# Fitting an antibody to the strands and loops of a DUF2914 domain

How does an antibody hold a surface that is partly greasy and partly polar? This site, on a DUF2914 domain-containing protein from Cytophagales, mixes hydrophobic strand residues with loops that expose side-chain amides and backbone groups. A binder must cover the former without stranding the latter away from water and hydrogen-bond partners.

The target sequence: MTFEPTSQLLAFVLPMSFRKGDLTFSRATNARDEIHISVAPDTKPRHVVSTAQLAKGIWRVVLNWSDGRLQYHDEKEISVV

The starting antibody Fv: VH: QVQLVQSGAEVKKPGSSVKVSCKASGGTSSIGQLSWVRQAPGQGLEWMGWINTNTDRTNYAQKFQGRVIITADESSNTAYMELNSLKSEDTAVYYCAKALDNEDGFNYDLNDLILAIWGQGTMVTVSS VL: DIVLTQTPLSLPVSLGDQASISCRSSQSLLQSNGNTYLHWYLQKPGQSPKLLIYKVSNRFSGVPDRFSGSGSGTDFTLKISRVEAEDLGVYFCSQTDIEVRITFGAGTKLELK

This is the structural model for those sequences.
Amino acid sequence: MTFEPTSQLLAFVLPMSFRKGDLTFSRATNARDEIHISVAPDTKPRHVVSTAQLAKGIWRVVLNWSDGRLQYHDEKEISVV
Amino acid sequence: QVQLVQSGAEVKKPGSSVKVSCKASGGTSSIGQLSWVRQAPGQGLEWMGWINTNTDRTNYAQKFQGRVIITADESSNTAYMELNSLKSEDTAVYYCAKALDNEDGFNYDLNDLILAIWGQGTMVTVSS
Amino acid sequence: DIVLTQTPLSLPVSLGDQASISCRSSQSLLQSNGNTYLHWYLQKPGQSPKLLIYKVSNRFSGVPDRFSGSGSGTDFTLKISRVEAEDLGVYFCSQTDIEVRITFGAGTKLELK
Repeated sequence: MTFEPTSQLLAFVLPMSFRKGDLTFSRATNARDEIHISVAPDTKPRHVVSTAQLAKGIWRVVLNWSDGRLQYHDEKEISVV
Repeated sequence: QVQLVQSGAEVKKPGSSVKVSCKASGGTSSIGQLSWVRQAPGQGLEWMGWINTNTDRTNYAQKFQGRVIITADESSNTAYMELNSLKSEDTAVYYCAKALDNEDGFNYDLNDLILAIWGQGTMVTVSS
Repeated sequence: DIVLTQTPLSLPVSLGDQASISCRSSQSLLQSNGNTYLHWYLQKPGQSPKLLIYKVSNRFSGVPDRFSGSGSGTDFTLKISRVEAEDLGVYFCSQTDIEVRITFGAGTKLELK
């Protein structure tokens, strides 16, 4: 996952064969305030989501995805400015 | 029902600035997610930008970046749009429009702007 | 920037006709979450715009069922099964892009012959 704070975009690459994915944004100070975004298969491997409306501060970002047989996990901490 | 009531018409000289207000009233609604959209006489709609008072974020159309400032006063449920360095091409009706949110029975989608509630519009005329 | 091209720009009708309005985008509107953020508005003469259809095909509260939206990818259609006098005005499509910014189509004027 790559966070582009100037453009307010979070980008990630998934293999074209992935079946389902979920992106979760949670506050470092309060994990109960979670935002869930489904990630759907597309003709492009690069996926982009906006951080433009997220409150400023520190967010924990978790990407969970599956190829139908295995589950994969990636995480990053981002600072929305 | 939530209503958006805008300030009255204005006549401005080129090079000046205008500040249009948009007050949310009725029901339990706040400003929330609110856009400004303008329409020149006989022309289509042009989105200018939004403010989200729940997250303290703003976003502007590239064409207006540097000339428009959108603000809100949550205590009065009033949003403002200020457009600087006015030109005759800025003659238009200026609308505020509130996006759907959880108070409207929809889950809040941070990736979309569904402009469900519109103000009556404010005519701004720029002439010398 | 995503460009929305509406056709026709003017659509003369008689009351009771079917009407069909096209909105074509310069690129696919399908986003990474599977949503398509294409919306339709009606602006009647002398009035503010009003939301008709959101996310391609969902009628907003109070919108009659003679209005329907369809499409995917780059091609979208608004249909009116039987035009009534209160349906006259200018129809705009809009989209919300990945940067959470809006563009509108130029509008289609639905008017009497």

Numbering runs sequentially along each chain. Binder residues carry VH or VL, and all others are the target's. Every structure and outcome here is computed, with a predicted interface score standing in for an experiment.

At the start, VH Q33, W50, N52, T55, R57 and L110 gather around the target's A52–K56 loop, while VL S32 and I98 meet the strand bearing V48. Each variant is built on the running best and compared with it.

## CDR-L3 and CDR-L1

What does VL I98->H do in CDR-L3? It is predicted to be tolerated, with no gain. Histidine lies against V48 just as isoleucine does, so this contact apparently accepts a polar ring. The starting design stays.

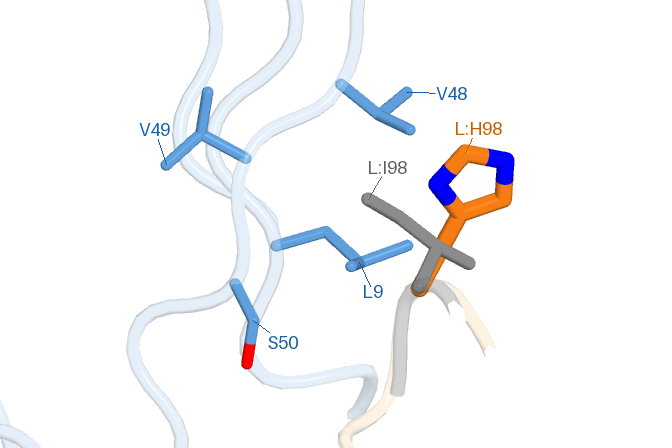
VL I98->H beside L9, V48, V49 and S50, with the old side chain gray, the new one orange and target residues blue. These views use one predicted model apiece and draw its polar contacts as dashes; the discussion ignores those that don't recur across predictions.

And VL N33->D / I98->V? This variant is superior by the score and becomes the running best. Aspartate, like asparagine, only grazes I37, S38 and A40, and the smaller valine withdraws from V48. Elsewhere, VH N111 gains a hydrogen bond to the S50 backbone and VH T55 reaches L54, although VL V100 loosens from Q53. The benefit may come from a resettled interface, and neither replacement can claim it alone.

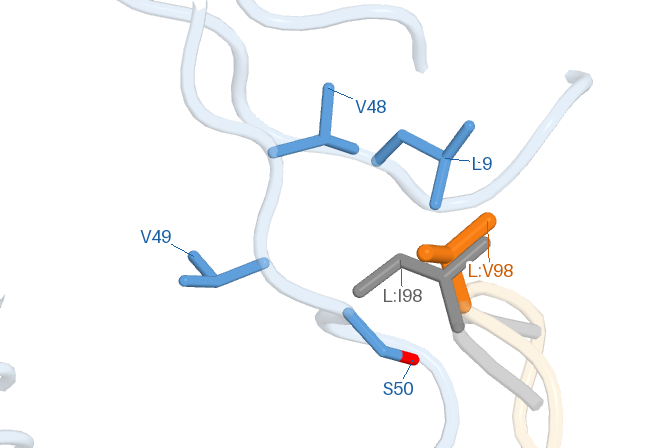
VL I98->V with target L9, V48, V49 and S50.

## CDR-H1

How does VH Q33->R fare? The score is essentially level, and the running best is kept. Glutamine touches and hydrogen-bonds to Q53, whereas arginine only brushes it. New hydrogen bonds, from VH R57 to the A52 backbone and from the VH D112 backbone to Q53, may compensate.

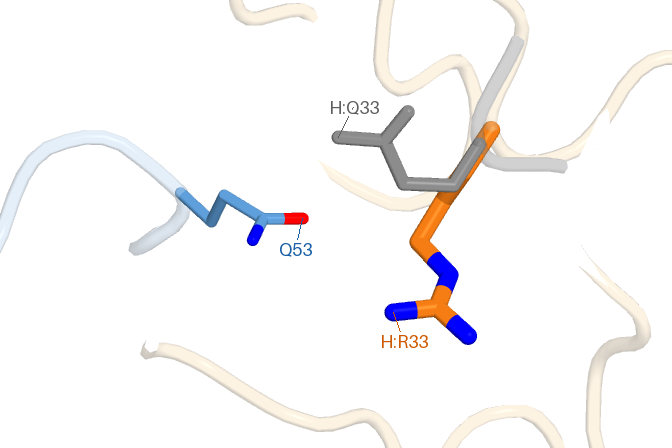
VH Q33->R with target Q53.

What about VH Q33->G? It is predicted to diminish binding sharply and is discarded. Glycine makes no lasting contact, VH L110 loses its hold on I35 and Q53, and VH N111 loses its bond to S50. Since arginine is tolerated with little direct contact, a side chain here may also support the neighbouring CDR-H3.

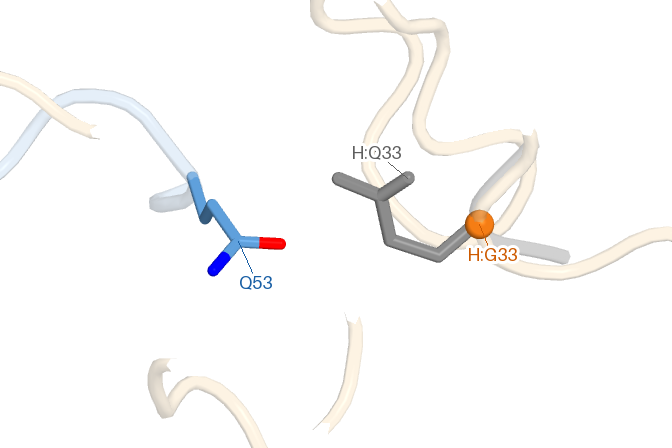
VH Q33->G with target Q53.

## The loops of both chains

What follows from VL D33->F / V100->I? The variant is far inferior by the score and is dropped. Phenylalanine spreads over F12, V39, H47 and V49, and isoleucine meets S50, but the backbone-to-backbone hydrogen bond between VL S32 and A40 disappears. The added bulk plausibly displaces CDR-L1, at a cost that extra hydrophobic contact does not repay.

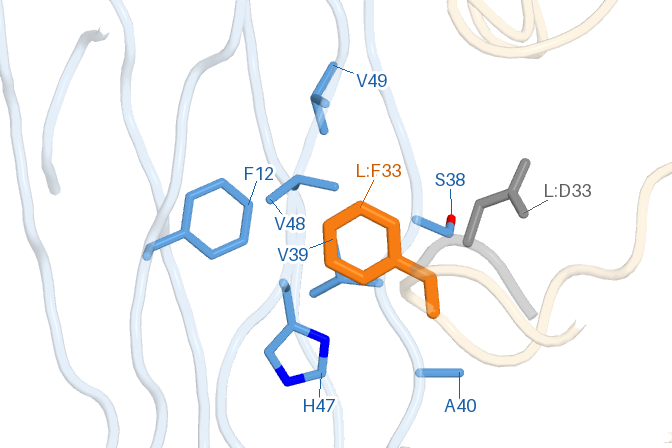
VL D33->F with target F12, S38, V39, A40, H47, V48 and V49.

Where does VH Y108->S / VH L110->D / VL E99->Q lead? It is predicted to be damaging, so the running best stands. VL Q99 gains a bond to the S7 backbone and touches L9, but neither new VH residue keeps a steady contact. VH L110 had covered I35 and L54 and bonded to Q53 through its backbone. Putting a carboxylate by those hydrophobic residues is a likely cost, though it is not tested separately.

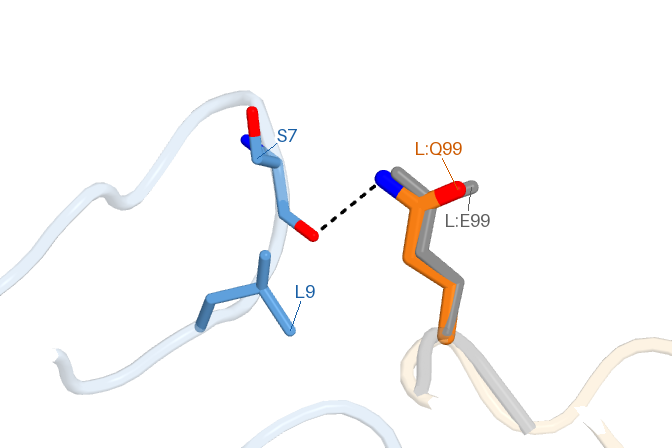
VL E99->Q with target S7 and L9.

What comes of VH T55->Q / VL V98->L? The pair is predicted to be severely damaging and is rejected. The complex cannot be modelled reliably, so the new contacts are unknown. VH T55 had nestled against Q53, L54 and A55 while bonding to the Q53 backbone. A longer side chain may not fit there, but the leucine could also be responsible.

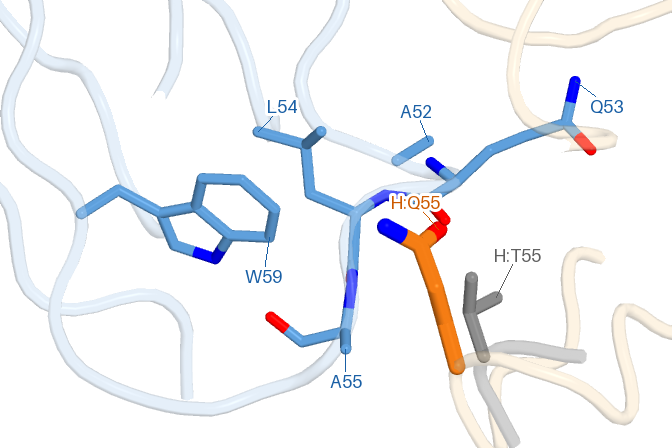
VH T55->Q, laid onto the earlier design's pose, with target A52, Q53, L54, A55 and W59.

How does VH Q33->P / VL D33->N compare? It is inferior by the score and is not kept. VL N33 skims the same residues as aspartate, while proline gives up the hydrogen bond to Q53. Proline also constrains the backbone, which makes it the more plausible culprit.

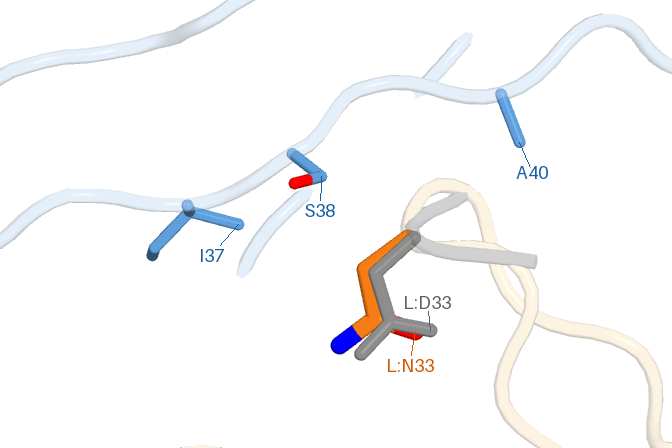
VL D33->N with target I37, S38 and A40.

And VH Q33->R / VH L113->F / VL E99->Y? The trio is predicted to boost binding, and all three are carried forward. This time VH R33 does hydrogen-bond to Q53, as does the VH D112 backbone, while VH F113 only grazes it. VL Y99 rests against L9, which an aromatic ring should suit better than a carboxylate. Arginine alone made no difference earlier, so the gain seems to require at least one of its companions.

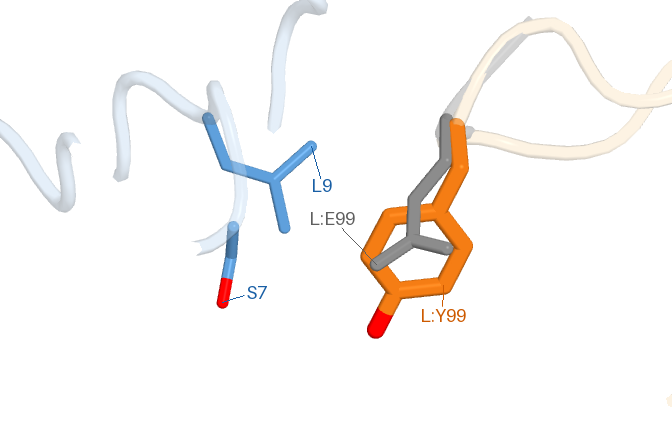
VL E99->Y with target S7 and L9.

## CDR-H2, CDR-H3 and their neighbours

What happens with VH N52->T / R57->A / D109->N? Predicted binding falls steeply, and the variant is set aside. Threonine loses asparagine's hydrogen bond to Q53, and position 109 loses its backbone bond to the same residue. Alanine cannot reproduce arginine's bonds to Q8 and the L54 backbone, or its contact with K56. So much of the polar network goes at once that the blame cannot be divided.

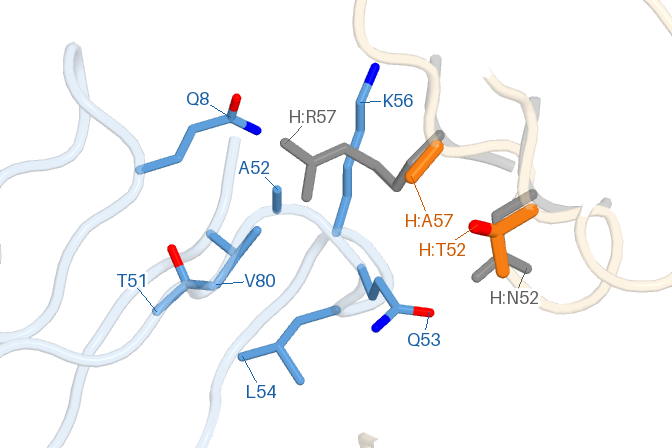
VH R57->A and N52->T with target Q8, T51, A52, Q53, L54, K56 and V80.

What does VH N111->Q do on its own? It is predicted to be advantageous, giving a new running best. Glutamine keeps the hydrogen bond to the S50 backbone and now also lies against I37, V49 and S50. Its extra methylene apparently lets it cover hydrophobic strand surface while still satisfying its amide. The gain comes even though VH L110 lets go of F25, I35 and I37.

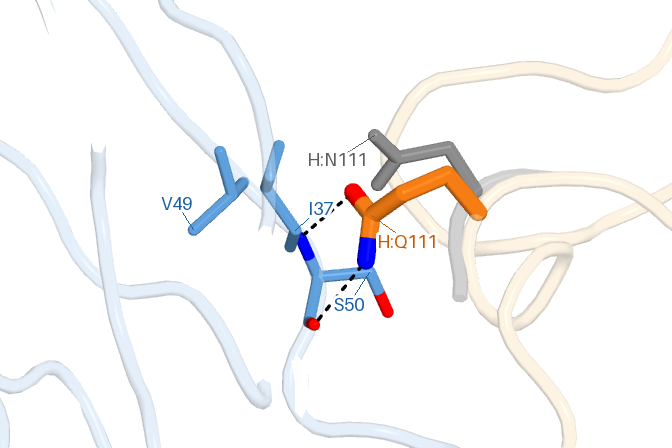
VH N111->Q with target I37, V49 and S50.

How about VH N52->M / VL Y99->K? This variant is much inferior by the score and goes no further. Lysine still touches L9 and methionine touches Q53, but the hydrogen bond from position 52 is gone, as is the one from VH R57 to Q8. Mere contact seems a poor substitute for polar pairing, although losing the tyrosine ring may also count.

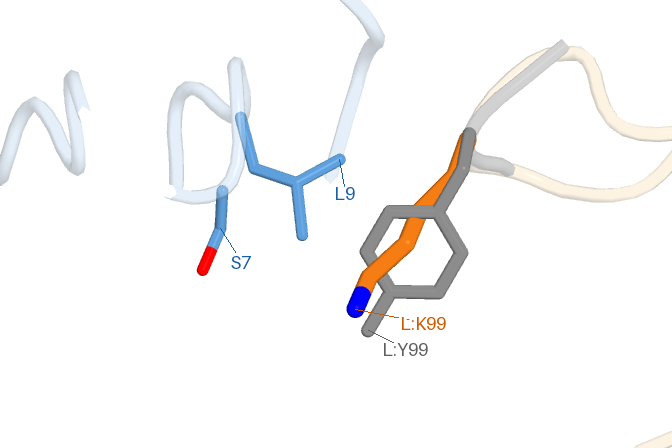
VL Y99->K with target S7 and L9.

Does VH T53->I change anything? It is predicted to be tolerated, without displacing the running best. Neither side chain holds a steady contact with the target, which probably explains the indifference. VH L110 regains I35, to no evident benefit.

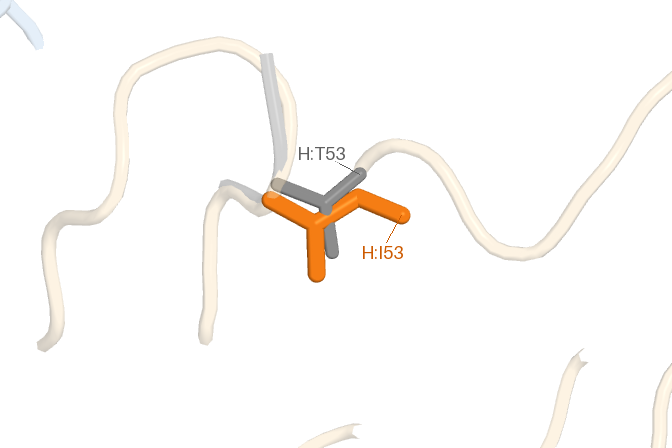
VH T53->I, with no target residue near enough to draw.

What is the effect of VH Q111->S? It is predicted to diminish binding, so glutamine stays. Serine loses both the strand contacts and the S50 bond, and VH R33 and L110 lose their bonds to Q53. The ranking here fits an argument from reach: serine falls short, asparagine makes the bond, and glutamine makes it while covering the strands.

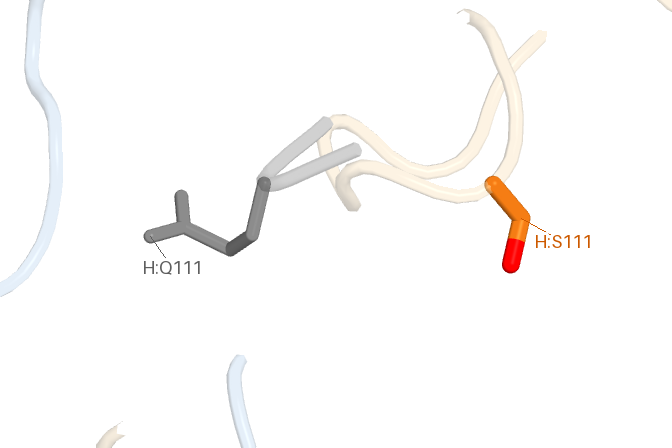
VH Q111->S, with the old binder laid onto the new pose and no target residue near enough to draw.

And VH R33->L / R57->K? The pair is inferior by the score and is not adopted. Lysine imitates arginine fairly well, bonding to Q8 and the A52 and L54 backbones, though it no longer lies along Q53 and L54. Leucine cannot hydrogen-bond to Q53, and VH F113 slips from the contact it has by now formed there. A thinner shell around Q53 may explain the loss.

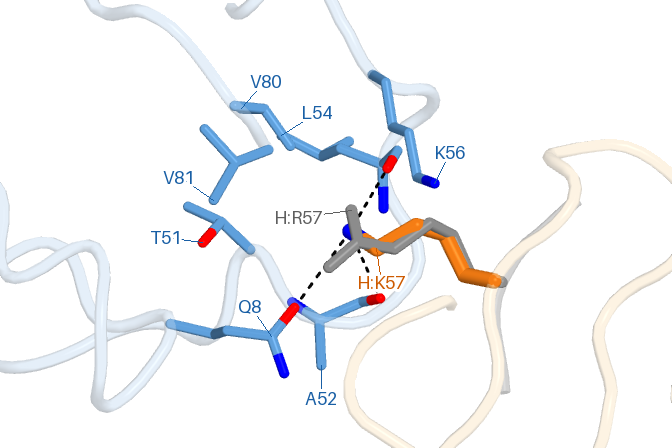
VH R57->K with target Q8, T51, A52, L54, K56, V80 and V81.

## CDR-L1 and the target's loops

What does VL D33->L bring? It is predicted to be damaging, and aspartate is retained. Leucine settles against I37, V39 and V49, but VL S32 trades its backbone bond with A40 for one to H47, and VH Q111 loses I37. The A40 bond also vanished in the phenylalanine variant, suggesting that hydrophobic bulk here shifts the loop.

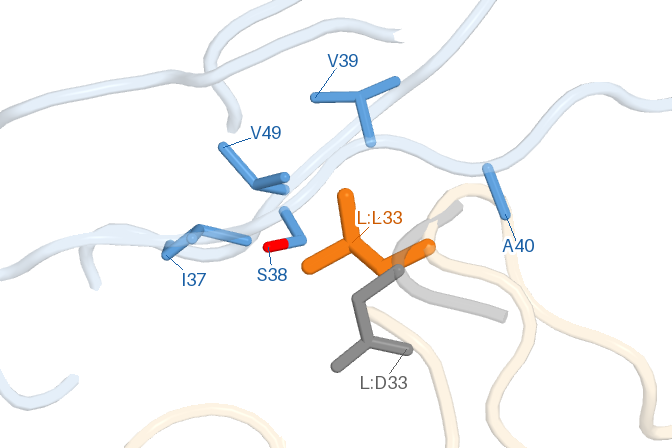
VL D33->L with target I37, S38, V39, A40 and V49.

How does VH R57->E / VH F106->I / VL Y99->R turn out? It is predicted to diminish binding greatly and is discarded. No trustworthy arrangement of the complex emerges, so only the old contacts offer clues. VH F106 had no steady contact, VL Y99 covered L9, and VH R57 bonded to Q8 and the L54 backbone. Glutamate cannot donate those hydrogen bonds, making it a reasonable but unproven suspect.

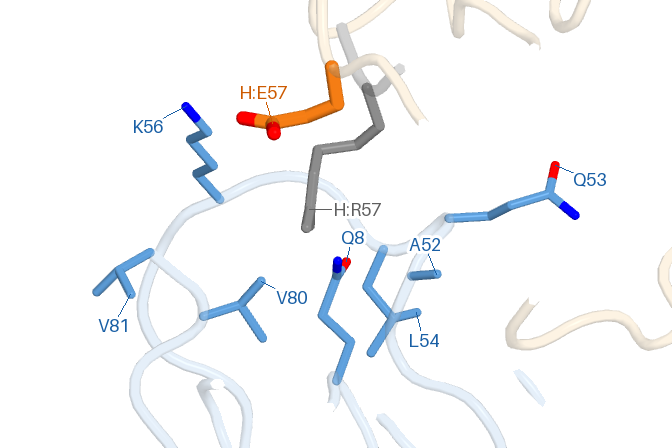
VH R57->E, laid onto the earlier design's pose, with target Q8, A52, Q53, L54, K56, V80 and V81.

What of VH T53->S / VL D33->N? The score hardly moves, and the running best is unchanged. Serine stays clear of the target, and asparagine lightly brushes I37, S38 and A40, much as aspartate does. The negative charge at VL 33 therefore looks dispensable, which strengthens the earlier suspicion of proline at VH 33.

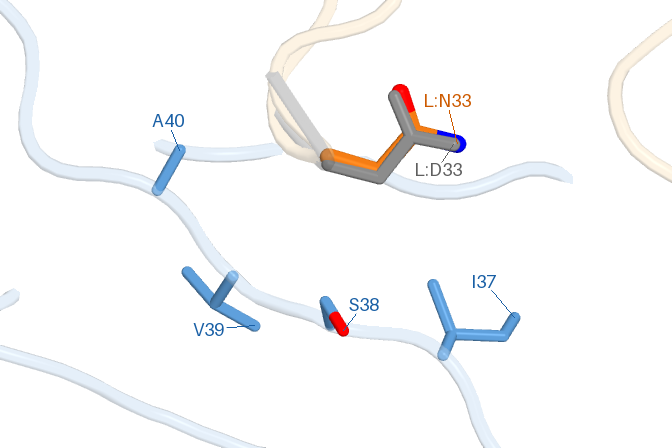
VL D33->N with target I37, S38, V39 and A40.

## The whole interface

The best design overall carries VH Q33->R / N111->Q / L113->F and VL N33->D / I98->V / E99->Y. It is far superior to the start by the score, and its interface is modelled with confidence.

Its sequence: VH: QVQLVQSGAEVKKPGSSVKVSCKASGGTSSIGRLSWVRQAPGQGLEWMGWINTNTDRTNYAQKFQGRVIITADESSNTAYMELNSLKSEDTAVYYCAKALDNEDGFNYDLQDFILAIWGQGTMVTVSS VL: DIVLTQTPLSLPVSLGDQASISCRSSQSLLQSDGNTYLHWYLQKPGQSPKLLIYKVSNRFSGVPDRFSGSGSGTDFTLKISRVEAEDLGVYFCSQTDVYVRITFGAGTKLELK

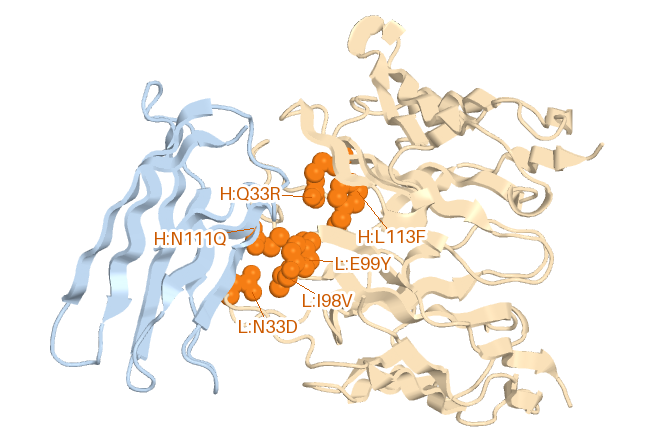
The final complex, with the target pale blue, the binder pale orange and side chains that differ from the start as orange spheres.

So what does this target want? The predictions favor surrounding Q53 with hydrogen-bond partners: the side chains of VH R33 (or glutamine) and N52, and the backbones of VH L110 and D112. Compact VH T55 bonds to the Q53 backbone, and VH W50 and F113 supply aromatic walls. At VH 57, a long, positively charged donor bridges Q8 and the L54 backbone.

On the strands, the clearest single gain is glutamine at VH 111, which bonds to S50 while covering I37 and V49. VL V98 and Y99 cover L9, though their individual contributions are unresolved. VL 33 does best with a small polar residue, aspartate or asparagine, which appears to leave VL S32 paired with A40. VH 53 accepts each replacement tried.

The predictions argue against glycine at VH 33, serine at VH 111 and hydrophobic bulk at VL 33. Less certainly, because these changes came with others, they discourage proline at VH 33, a carboxylate at VH 110 and disturbing the donors at VH 52, 55 and 57. Added hydrophobic contact seems to pay here when the hydrogen bonds around it survive.